# Designing a nanobody against protein-L-isoaspartate O-methyltransferase

Target, protein-L-isoaspartate O-methyltransferase from Sphingomonadales: MIDTATRPIDYAAARRAMIDSQLRTSGVNSTAVLARMLSVPREDHVPASARGHCYMDRAIALDNGGTLAQPVSHGKMLSEARPNLEDSALIVENGSGYLAALVEPMVAKLDTVSAEDAATGKKRGSYSLILIDGAIEACPAALAKRLDENGRMVTGLIEDGVTRLAIGKRQGKDMAFLPVADVALPRLPAFDSPKGWSF

Starting nanobody: QVQLVESGGGLVQPGGSLRLSCVASGFTISDFAFNWFRQAPGKEREFVAGVSGRSGRTYYADSVKGRFTVSRDDAKNTVYLQMNSLKPEDTGVYYCKRKAYLDPGSLWGQGTQVTVSS

Backbone model:
């Protein structure tokens, strides 16, 4: 009676349902973003134990200590970022490689960096687009310097305990951020503000 | 019917030069970006060089900067990789990849072998 095989997971169907039931219903309507998210097998970016629920609207803890953000968060991020074939892009990773897999075909050049290396100035280069796969309290000058004068950064931004998706533009040596939407993105501790000074 | 075909690989001595071609058919290259990747035996594919879409900006891996030049000739529907001062470390299969805004999957060529050996 119990076929020990429940049917194999139909990842293609789950992925289509993610598009129709989570992304479109949350205002993610960019044709390019939806096409990328339909094309990338999210199940290849999670531990085997999470493959049965990797298309649900929730974040997934990874074996390497990182977190894969929920699909809507990436959909909103890419809708704001509007990657294109003129971009040289840098992704600050949170361990899954999923955002990189989404973005790589959309841009002329893609680099990745760990959150720790990005925050401590170990990454060099210049980019028209920076995507931070998480939420930050502050952007250090070392990372801001990687952004072209006319480039943009898209990240979760934590202000007063609330995380919002924000678009950053360079303002001299600093970043100016415009929050645009509430978002669930995991905090990246490497970008925490120094305590005692963050009021 | 849409495809990329690489050619121009071969055996060359250290310090030598090769020019790879990536010929597109079934589409025109003018609005696309392109990357060159290489894969040595037992290793992952690695980025070598790229050219952006309309602006024609070029990008290089640190290991090839100053030795390799990527270019495109839209009239011939072809992307090139000029490889100078070749080293044994440059040995591998070289692949051309189209970067497409609405890409349901990657478009890669079949690859061309480059062997740098004395």
């Amino acid at each position: 009676m119990i076929d020990t095989a429940t049917r194999p997971i139909d990842y293609a169907a789950a992925r289509r349902a993610m598009i129709d039931s989570q992304l479109r219903t949350s205002g993610v309507n960019s044709t390019a973003v939806l096409a990328r998210m339909l094309s990338v097998p999210r199940e290849d970016h999670v531990p085997a134990s999470a493959r049965g629920h990797c298309y649900m609207d929730r974040a997934i803890a990874l074996d390497n200590g990182g977190t894969l953000a929920q699909p809507v968060s990436h959909g909103k991020m890419l809708s704001e970022a509007r990657p294109n074939l003129e971009d040289s892009a840098l992704i600050v990773e949170n361990g899954s490689g999923y955002l990189a897999a989404l973005v790589e075909p959309m841009v002329a050049k893609l680099d990745t960096v760990s959150a720790e290396d990005a925050a401590t100035g170990k990454k060099r280069g210049s980019y028209s687009l920076i995507l931070i796969d998480g939420a930050i309290e502050a952007c250090p000058a070392a990372l801001a310097k990687r952004l072209d004068e006319n480039g943009r950064m898209v990240t979760g931004l934590i202000e007063d305990g609330v995380t919002r998706l924000a678009i950053g533009k360079r303002q001299g040596k600093d970043m100016a951020f415009l929050p645009v939407a509430d978002v669930a993105l995991p905090r990246l501790p490497a970008f925490d503000s120094p305590k005692g000074w963050s009021f | 019917q849409v495809q990329l075909v690489e050619s121009g690989g071969g055996l060359v001595q250290p310090g030598g030069s090769l020019r790879l071609s990536c010929v597109a058919s079934g589409f025109t290259i003018s609005d696309f970006a392109f990357n060159w990747f290489r894969q040595a035996p037992g290793k992952e594919r690695e980025f070598v060089a790229g050219v952006s879409g309309r602006s024609g900006r070029t990008y290089y891996a640190d290991s090839v900067k100053g030795r390799f030049t990527v270019s495109r000739d839209d009239a011939k529907n072809t992307v090139y990789l000029q490889m100078n001062s070749l080293k044994p470390e440059d040995t591998g299969v070289y692949y051309c990849k189209r970067k497409a805004y609405l890409d349901p999957g990657s478009l890669w060529g079949q690859g061309t072998q480059v062997t740098v050996s004395s």

Every structure and binding outcome here is a computed prediction, with no measurement behind it.

## Histidine in place of Arg54, serine in place of Pro104

Problem: Evaluate how these nanobody changes (numbered sequentially along the chain) affect binding compared with the template, the best design so far, which is initially the starting sequence.

Solution: The design probably underperforms by a wide margin, so the template stays. In the template, the backbones of Arg54 (CDR2) and Pro104 (CDR3) hydrogen-bond to target Glu86 and Ser39, respectively. The variant has no reliable placement. Losing positive charge near Glu86, or proline's stiffness, may contribute.

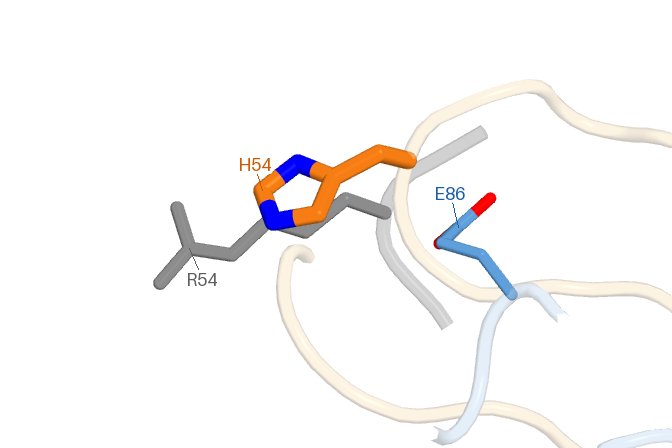
Histidine in place of Arg54 near target Glu86, with the old side chain gray, the new one orange and the target blue. Throughout, dashed lines are the polar contacts of just the one model drawn; only those that persist from model to model count as bonds in the text.

## Histidine in place of Ser52, valine in place of Tyr101

Problem: Would this design bind better or worse than the template?

Solution: Far worse, by prediction. Ser52 only grazes the target, whereas Tyr101 rests against target Ala32, Asn84 and Met106. No dependable pose emerges afterward. Histidine may crowd CDR2, or valine may lack the ring's reach.

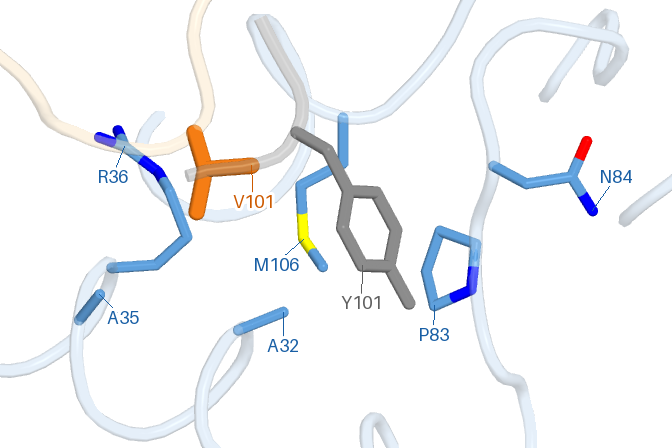
Valine in place of Tyr101, with target Ala32, Asn84 and Met106.

## Alanine in place of Gly53, phenylalanine in place of Tyr59

Problem: Are these changes good or bad for binding?

Solution: Good, the prediction says, and this design becomes the template. Ala53 keeps glycine's backbone hydrogen bond with target Leu85. Phe59 still lies against target Ser88 and Lys109 and adds Ala108. Alanine may steady the loop, and a ring without a hydroxyl may suit Ala108's methyl group, but their contributions cannot be separated.

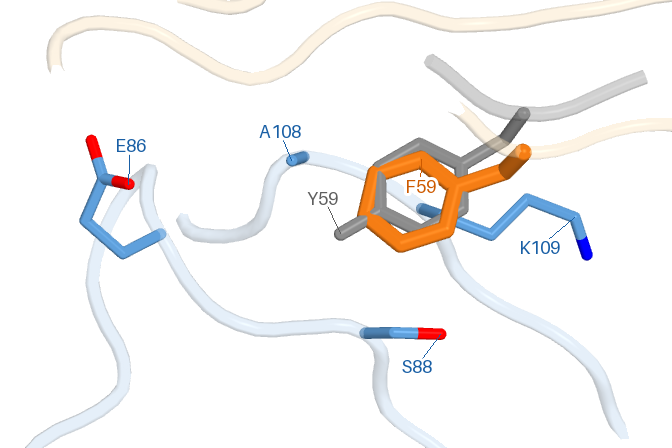
Phenylalanine in place of Tyr59, with target Ser88, Ala108 and Lys109.

## Tryptophan in place of Ala53, tyrosine in place of Phe59

Problem: Evaluate this pair against the new template.

Solution: It probably falls far short. Ala53's backbone bond with target Leu85 and Phe59's packing give way to an uncertain pose. Since the starting design accommodates Tyr59, tryptophan's bulk at a close backbone contact is the likelier cause.

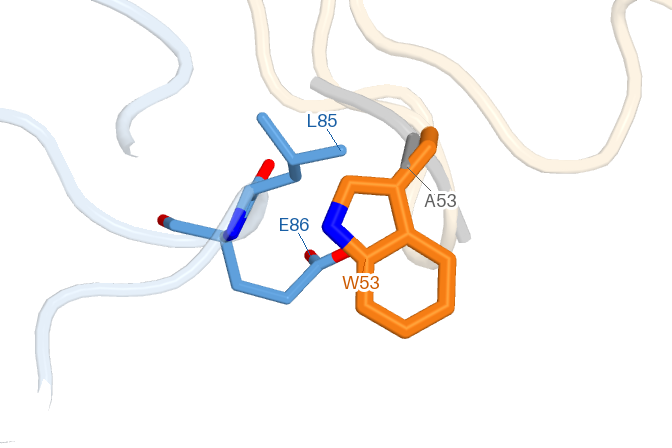
Tryptophan in place of Ala53, overlaid on the template's pose beside target Leu85 and Glu86.

## Tyrosine in place of Pro104, histidine in place of Ser106

Problem: Would these CDR3 changes strengthen or weaken binding?

Solution: Predicted binding is much weaker. Pro104 now only brushes target Arg36 and Ser39, and Ser106 has no lasting contact, yet the variant cannot be placed reliably. The contacts do not explain this; proline may help shape the loop.

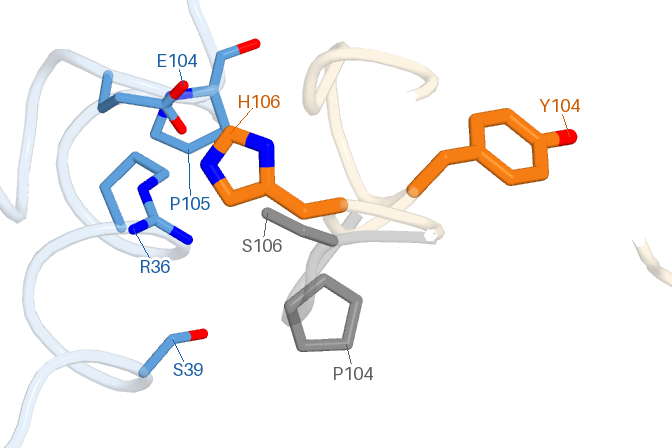
Tyrosine in place of Pro104 and histidine in place of Ser106, overlaid on the template's pose near target Arg36 and Ser39.

## Lysine in place of Arg57, isoleucine in place of Ala100

Problem: Is this pair good or bad for binding?

Solution: Good, as modelled, and both changes enter the template. Yet Lys57 only skims target Asp148, where arginine forms a salt bridge, and Ile100 loses alanine's backbone bond with target Pro105. The binder's Leu102 takes over that bond and gains packing against target Arg36 and Met106, while Ala33 and Lys99 each give up some packing. The benefit may come from CDR3 resettling.

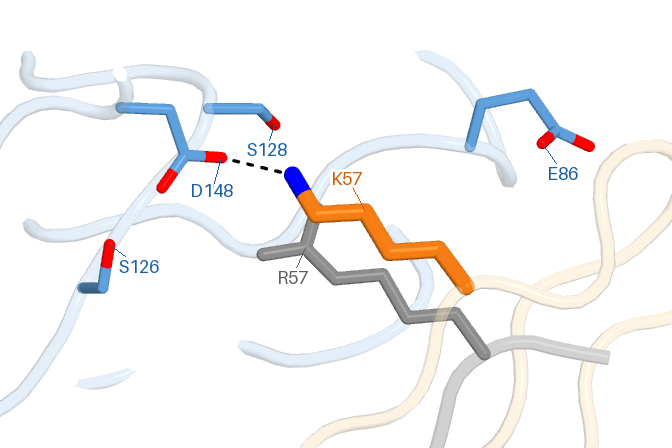
Lysine in place of Arg57, with target Glu86, Ser128 and Asp148.

## Histidine in place of Ser52, arginine in place of Ser55

Problem: Evaluate how these CDR2 changes affect the binder.

Solution: It probably does far worse than the template. Both serines hydrogen-bond to target Glu86, and their replacement leaves no trustworthy pose. Arginine complements glutamate in charge, but this spot may only have room for short side chains.

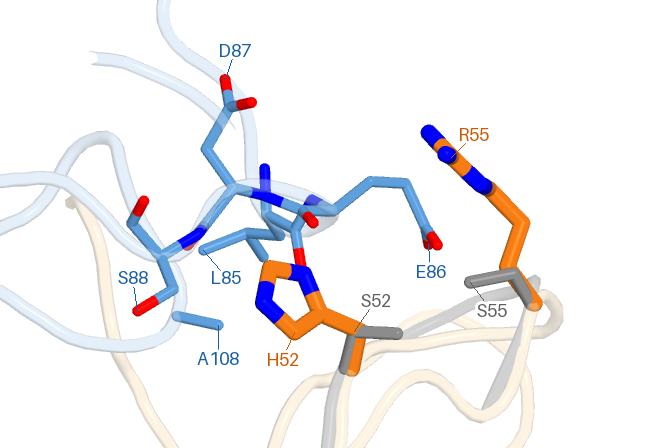
Histidine in place of Ser52 and arginine in place of Ser55, overlaid on the template's pose around target Glu86.

## Glycine in place of Phe59, serine in place of Asp103

Problem: Would this design bind better or worse than the template?

Solution: It is expected to bind far worse. Phe59 leans on target Ser88 and Ala108, while Asp103 scarcely reaches target Pro105. The variant's position is unresolved. Removing the aromatic ring is a plausible cause, though not tested alone.

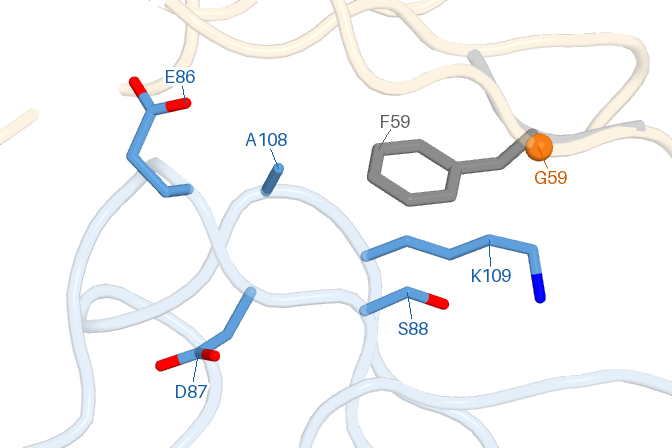
Glycine in place of Phe59, overlaid on the template's pose near target Ser88 and Ala108.

## Isoleucine in place of Ser52, tyrosine in place of Phe59

Problem: Is this combination good or bad for binding?

Solution: Bad, by prediction, so the template stands. Ile52 trades serine's hydrogen bond to target Glu86 for packing against Glu86 and Ala108. Tyr59 keeps target Ser88 but loses Ala108, and Tyr101 loses a hydrogen bond to the backbone of target Pro83. The added packing apparently fails to repay these losses.

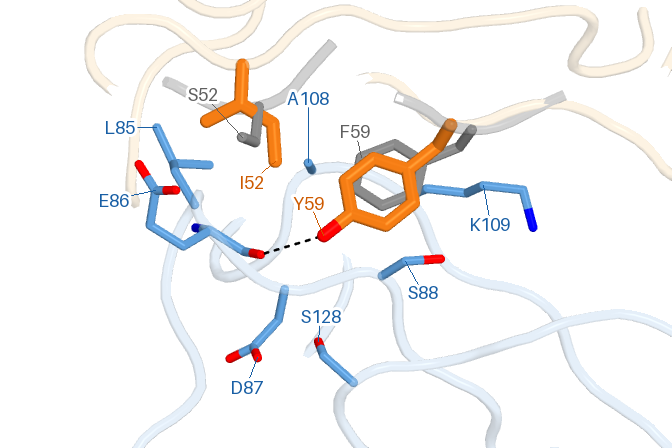
Isoleucine in place of Ser52 and tyrosine in place of Phe59, with target Glu86, Ser88 and Ala108.

## Phenylalanine in place of Asp31, histidine in place of Lys57

Problem: Evaluate this design relative to the template.

Solution: It probably underperforms badly. Asp31 in CDR1 has no persistent target contact, and Lys57 lightly touches target Glu86, Ser128 and Asp148. No convincing pose remains, which such faint contacts do not explain.

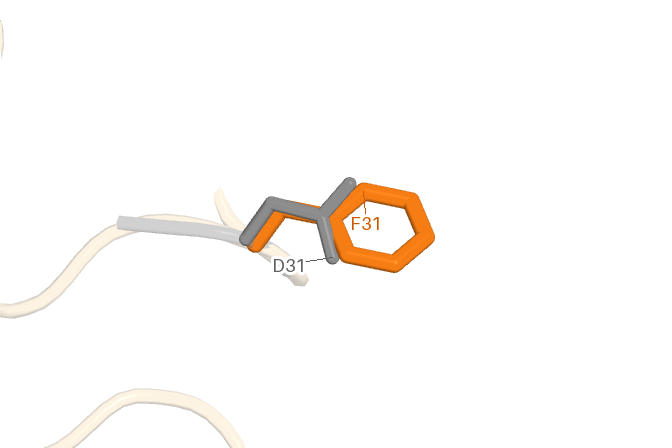
Phenylalanine in place of Asp31, overlaid on the template's pose, with no target residue close enough to draw.

## Tyrosine in place of Phe59, phenylalanine in place of Leu102

Problem: Would this variant bind better or worse than the template?

Solution: Much worse, as computed. In the template, Phe59 meets target Ser88 and Ala108, and Leu102 nestles among target Ala32, Arg36 and Met106 while bonding to Pro105's backbone. The variant docks uncertainly. A rigid ring may fit leucine's site poorly, and Tyr59 may add to the cost.

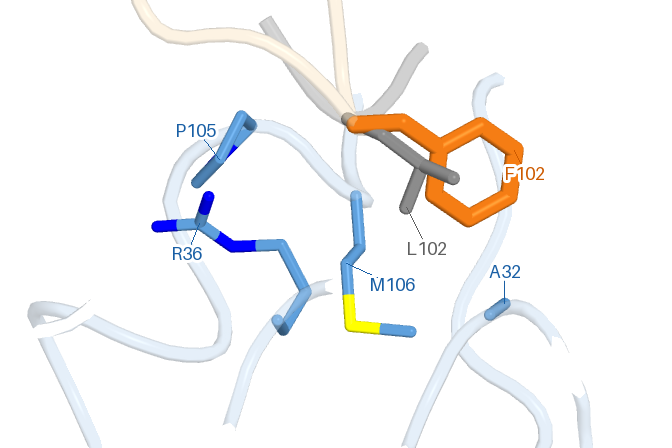
Phenylalanine in place of Leu102, overlaid on the template's pose among target Ala32, Arg36, Pro105 and Met106.

## Asparagine in place of Ser52, methionine in place of Asp103

Problem: Are these changes good or bad for binding?

Solution: Very bad, in the prediction. Ser52 hydrogen-bonds to target Glu86 and Asp103 grazes target Pro105; their replacements cannot be placed with confidence. Asparagine can also donate hydrogen bonds, so its size, or the loss of aspartate's charge, may be the difficulty.

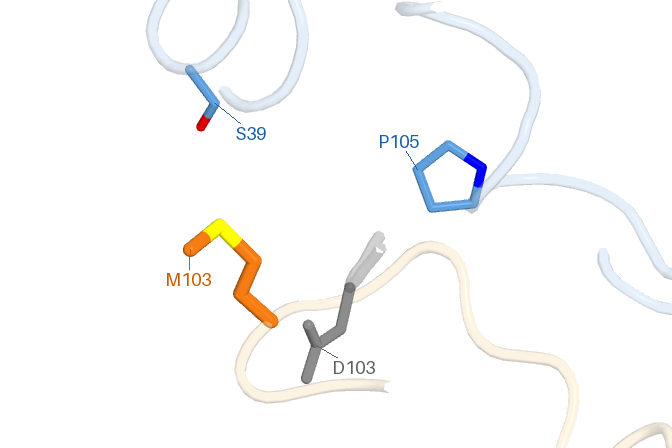
Methionine in place of Asp103, overlaid on the template's pose near target Ser39 and Pro105.

## Phenylalanine in place of Ser55, valine in place of Ile100

Problem: Evaluate the effect of this pair on the template.

Solution: Binding is predicted to suffer greatly. Ser55 hydrogen-bonds to target Glu86, whereas Ile100 merely brushes target Leu85 and Pro105. The variant lacks a clear pose, perhaps because a bulky nonpolar ring replaces a hydroxyl beside a carboxylate.

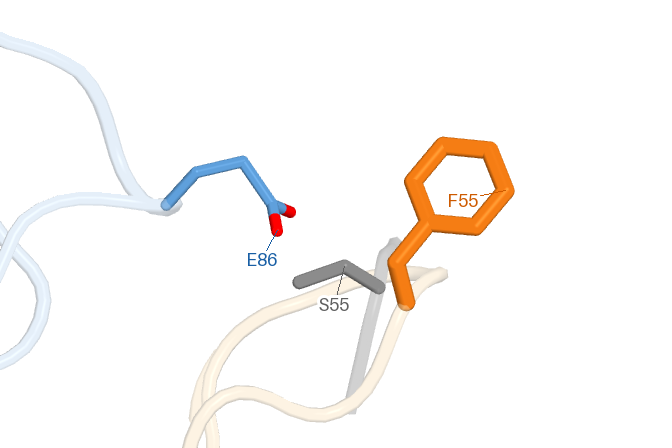
Phenylalanine in place of Ser55, overlaid on the template's pose beside target Glu86.

## Alanine in place of Ser52, tyrosine in place of Ile100

Problem: Would this design bind better or worse than the template?

Solution: Better, by prediction, and both changes carry forward. Ala52 rests against target Glu86 instead of hydrogen-bonding to it, and Tyr100 makes the backbone bond with target Pro105 that isoleucine lacks. Ala33 regains packing with target Leu85, and Lys99 regains it with target Glu104 while adding a bond to Ala108's backbone. Tyr101 loses contacts with target Pro83, Leu85 and Met106. The gain may reflect better overall seating.

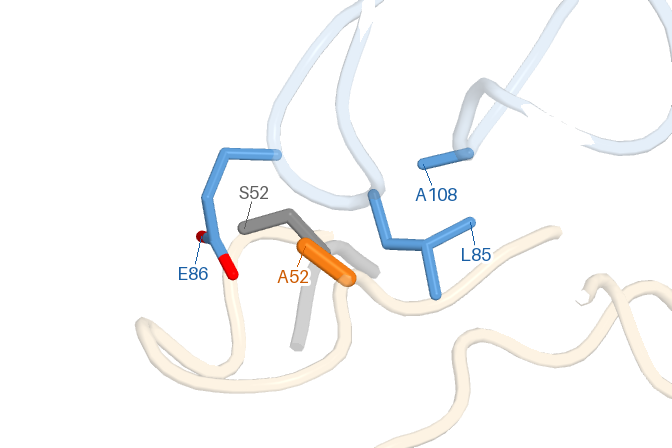
Alanine in place of Ser52, with target Leu85, Glu86 and Ala108.

## Methionine in place of Phe32, valine in place of Phe59

Problem: Is this pair good or bad for binding?

Solution: Very bad, as modelled. Phe32 hardly touches target Leu85, but Phe59 spans target Ser88, Ala108 and Lys109. No reliable arrangement follows. Valine may be too short for that patch, or Phe32 may support CDR1's shape.

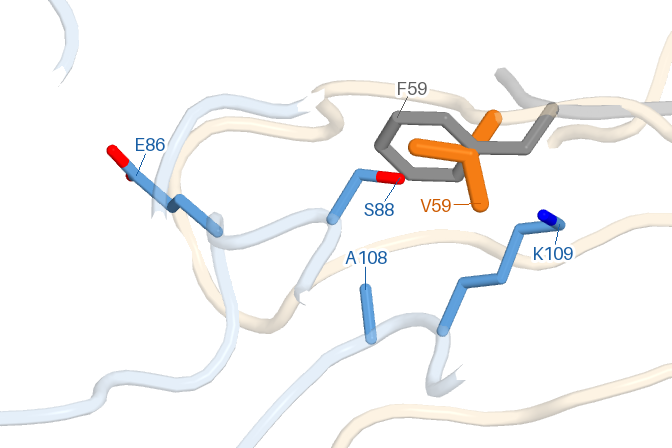
Valine in place of Phe59, with target Ser88, Ala108 and Lys109.

## Valine in place of Ala52, alanine in place of Ser55

Problem: Evaluate how this design compares with the template.

Solution: It probably performs far worse. Val52 still contacts target Glu86, but Ala55 loses serine's hydrogen bonds to it. Ala53 loses its backbone bonds with target Leu85 and Glu86, and Ala33 its packing with target Ala108. CDR2 seems to loosen, at a cost greater than a new bond from Tyr101's backbone to target Arg36 can offset.

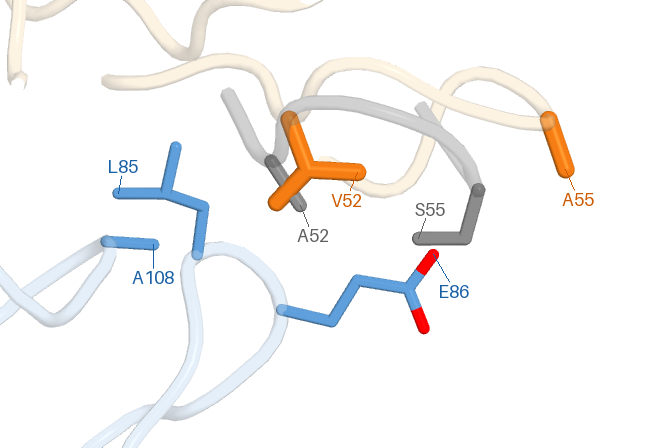
Valine in place of Ala52 and alanine in place of Ser55, with target Leu85, Glu86 and Ala108.

## Glycine in place of Ala53, valine in place of Leu102

Problem: Would this design bind better or worse than the template?

Solution: Worse, the prediction says, so neither change is kept. Gly53 retains the backbone bond with target Leu85 but loses alanine's packing there and its backbone bond to Glu86. Leu102 only grazes target Ala35, and Val102 makes no stable contact. Although Lys99 gains packing with target Pro105, the losses suggest that alanine's methyl group helps seat CDR2.

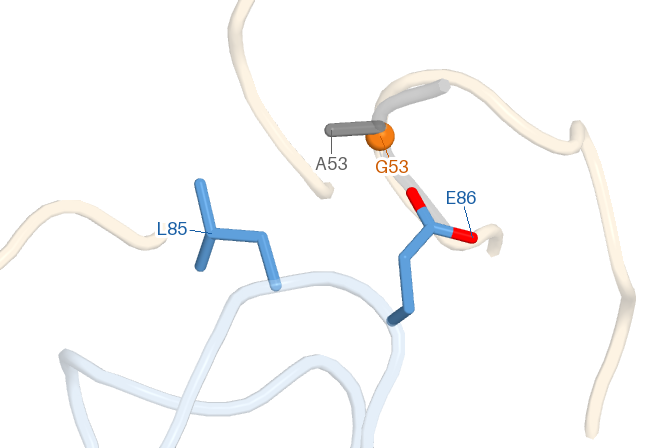
Glycine in place of Ala53, with target Leu85 and Glu86.

## What this target wants from a binder

The best design carries Ala52, Ala53, Lys57, Phe59 and Tyr100. It is predicted to bind far better than the start, with a confidently modelled interface.

Final sequence: QVQLVESGGGLVQPGGSLRLSCVASGFTISDFAFNWFRQAPGKEREFVAGVAARSGKTFYADSVKGRFTVSRDDAKNTVYLQMNSLKPEDTGVYYCKRKYYLDPGSLWGQGTQVTVSS

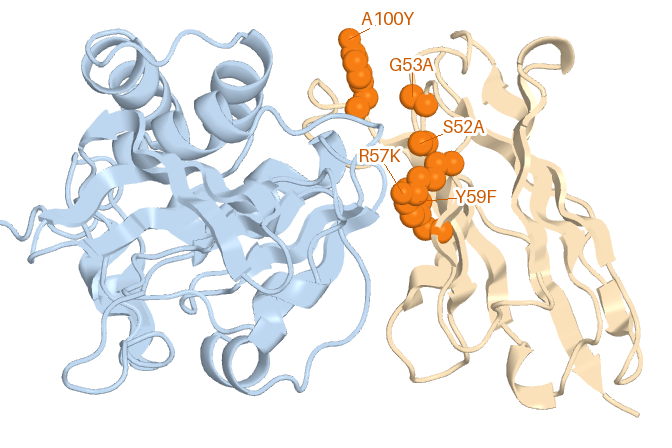
The final complex, with the target pale blue, the binder pale orange and side chains that differ from the start as orange spheres.

The predictions favor a compact CDR2 against the target's Leu85–Glu86 loop: alanines at 52 and 53, backbone hydrogen bonds from positions 53 to 55, and a serine hydroxyl at 55 for Glu86. They prefer phenylalanine at 59, across target Ser88, Ala108 and Lys109. A positive side chain suits 57, where lysine forms a salt bridge with target Asp148 in the final model.

In CDR3, Lys97 and Lys99 pair with target Glu104, and Lys99 also bonds to the target backbone. Tyr100 meets target Pro105 backbone to backbone, and Tyr101 lies against the target helix at Ala32, Ala35 and Arg36. The binder's Ala33, Asn35 and Phe47 add contacts around target Leu85, Ala108 and Lys109, though these three positions and the CDR3 lysines are never varied.

The predictions disfavor designs with bulky residues at 52, 53 or 55, no hydroxyl at 55, no ring at 59 or 101, or a replacement for Pro104. Because every change comes paired with another, each single-position preference remains an inference.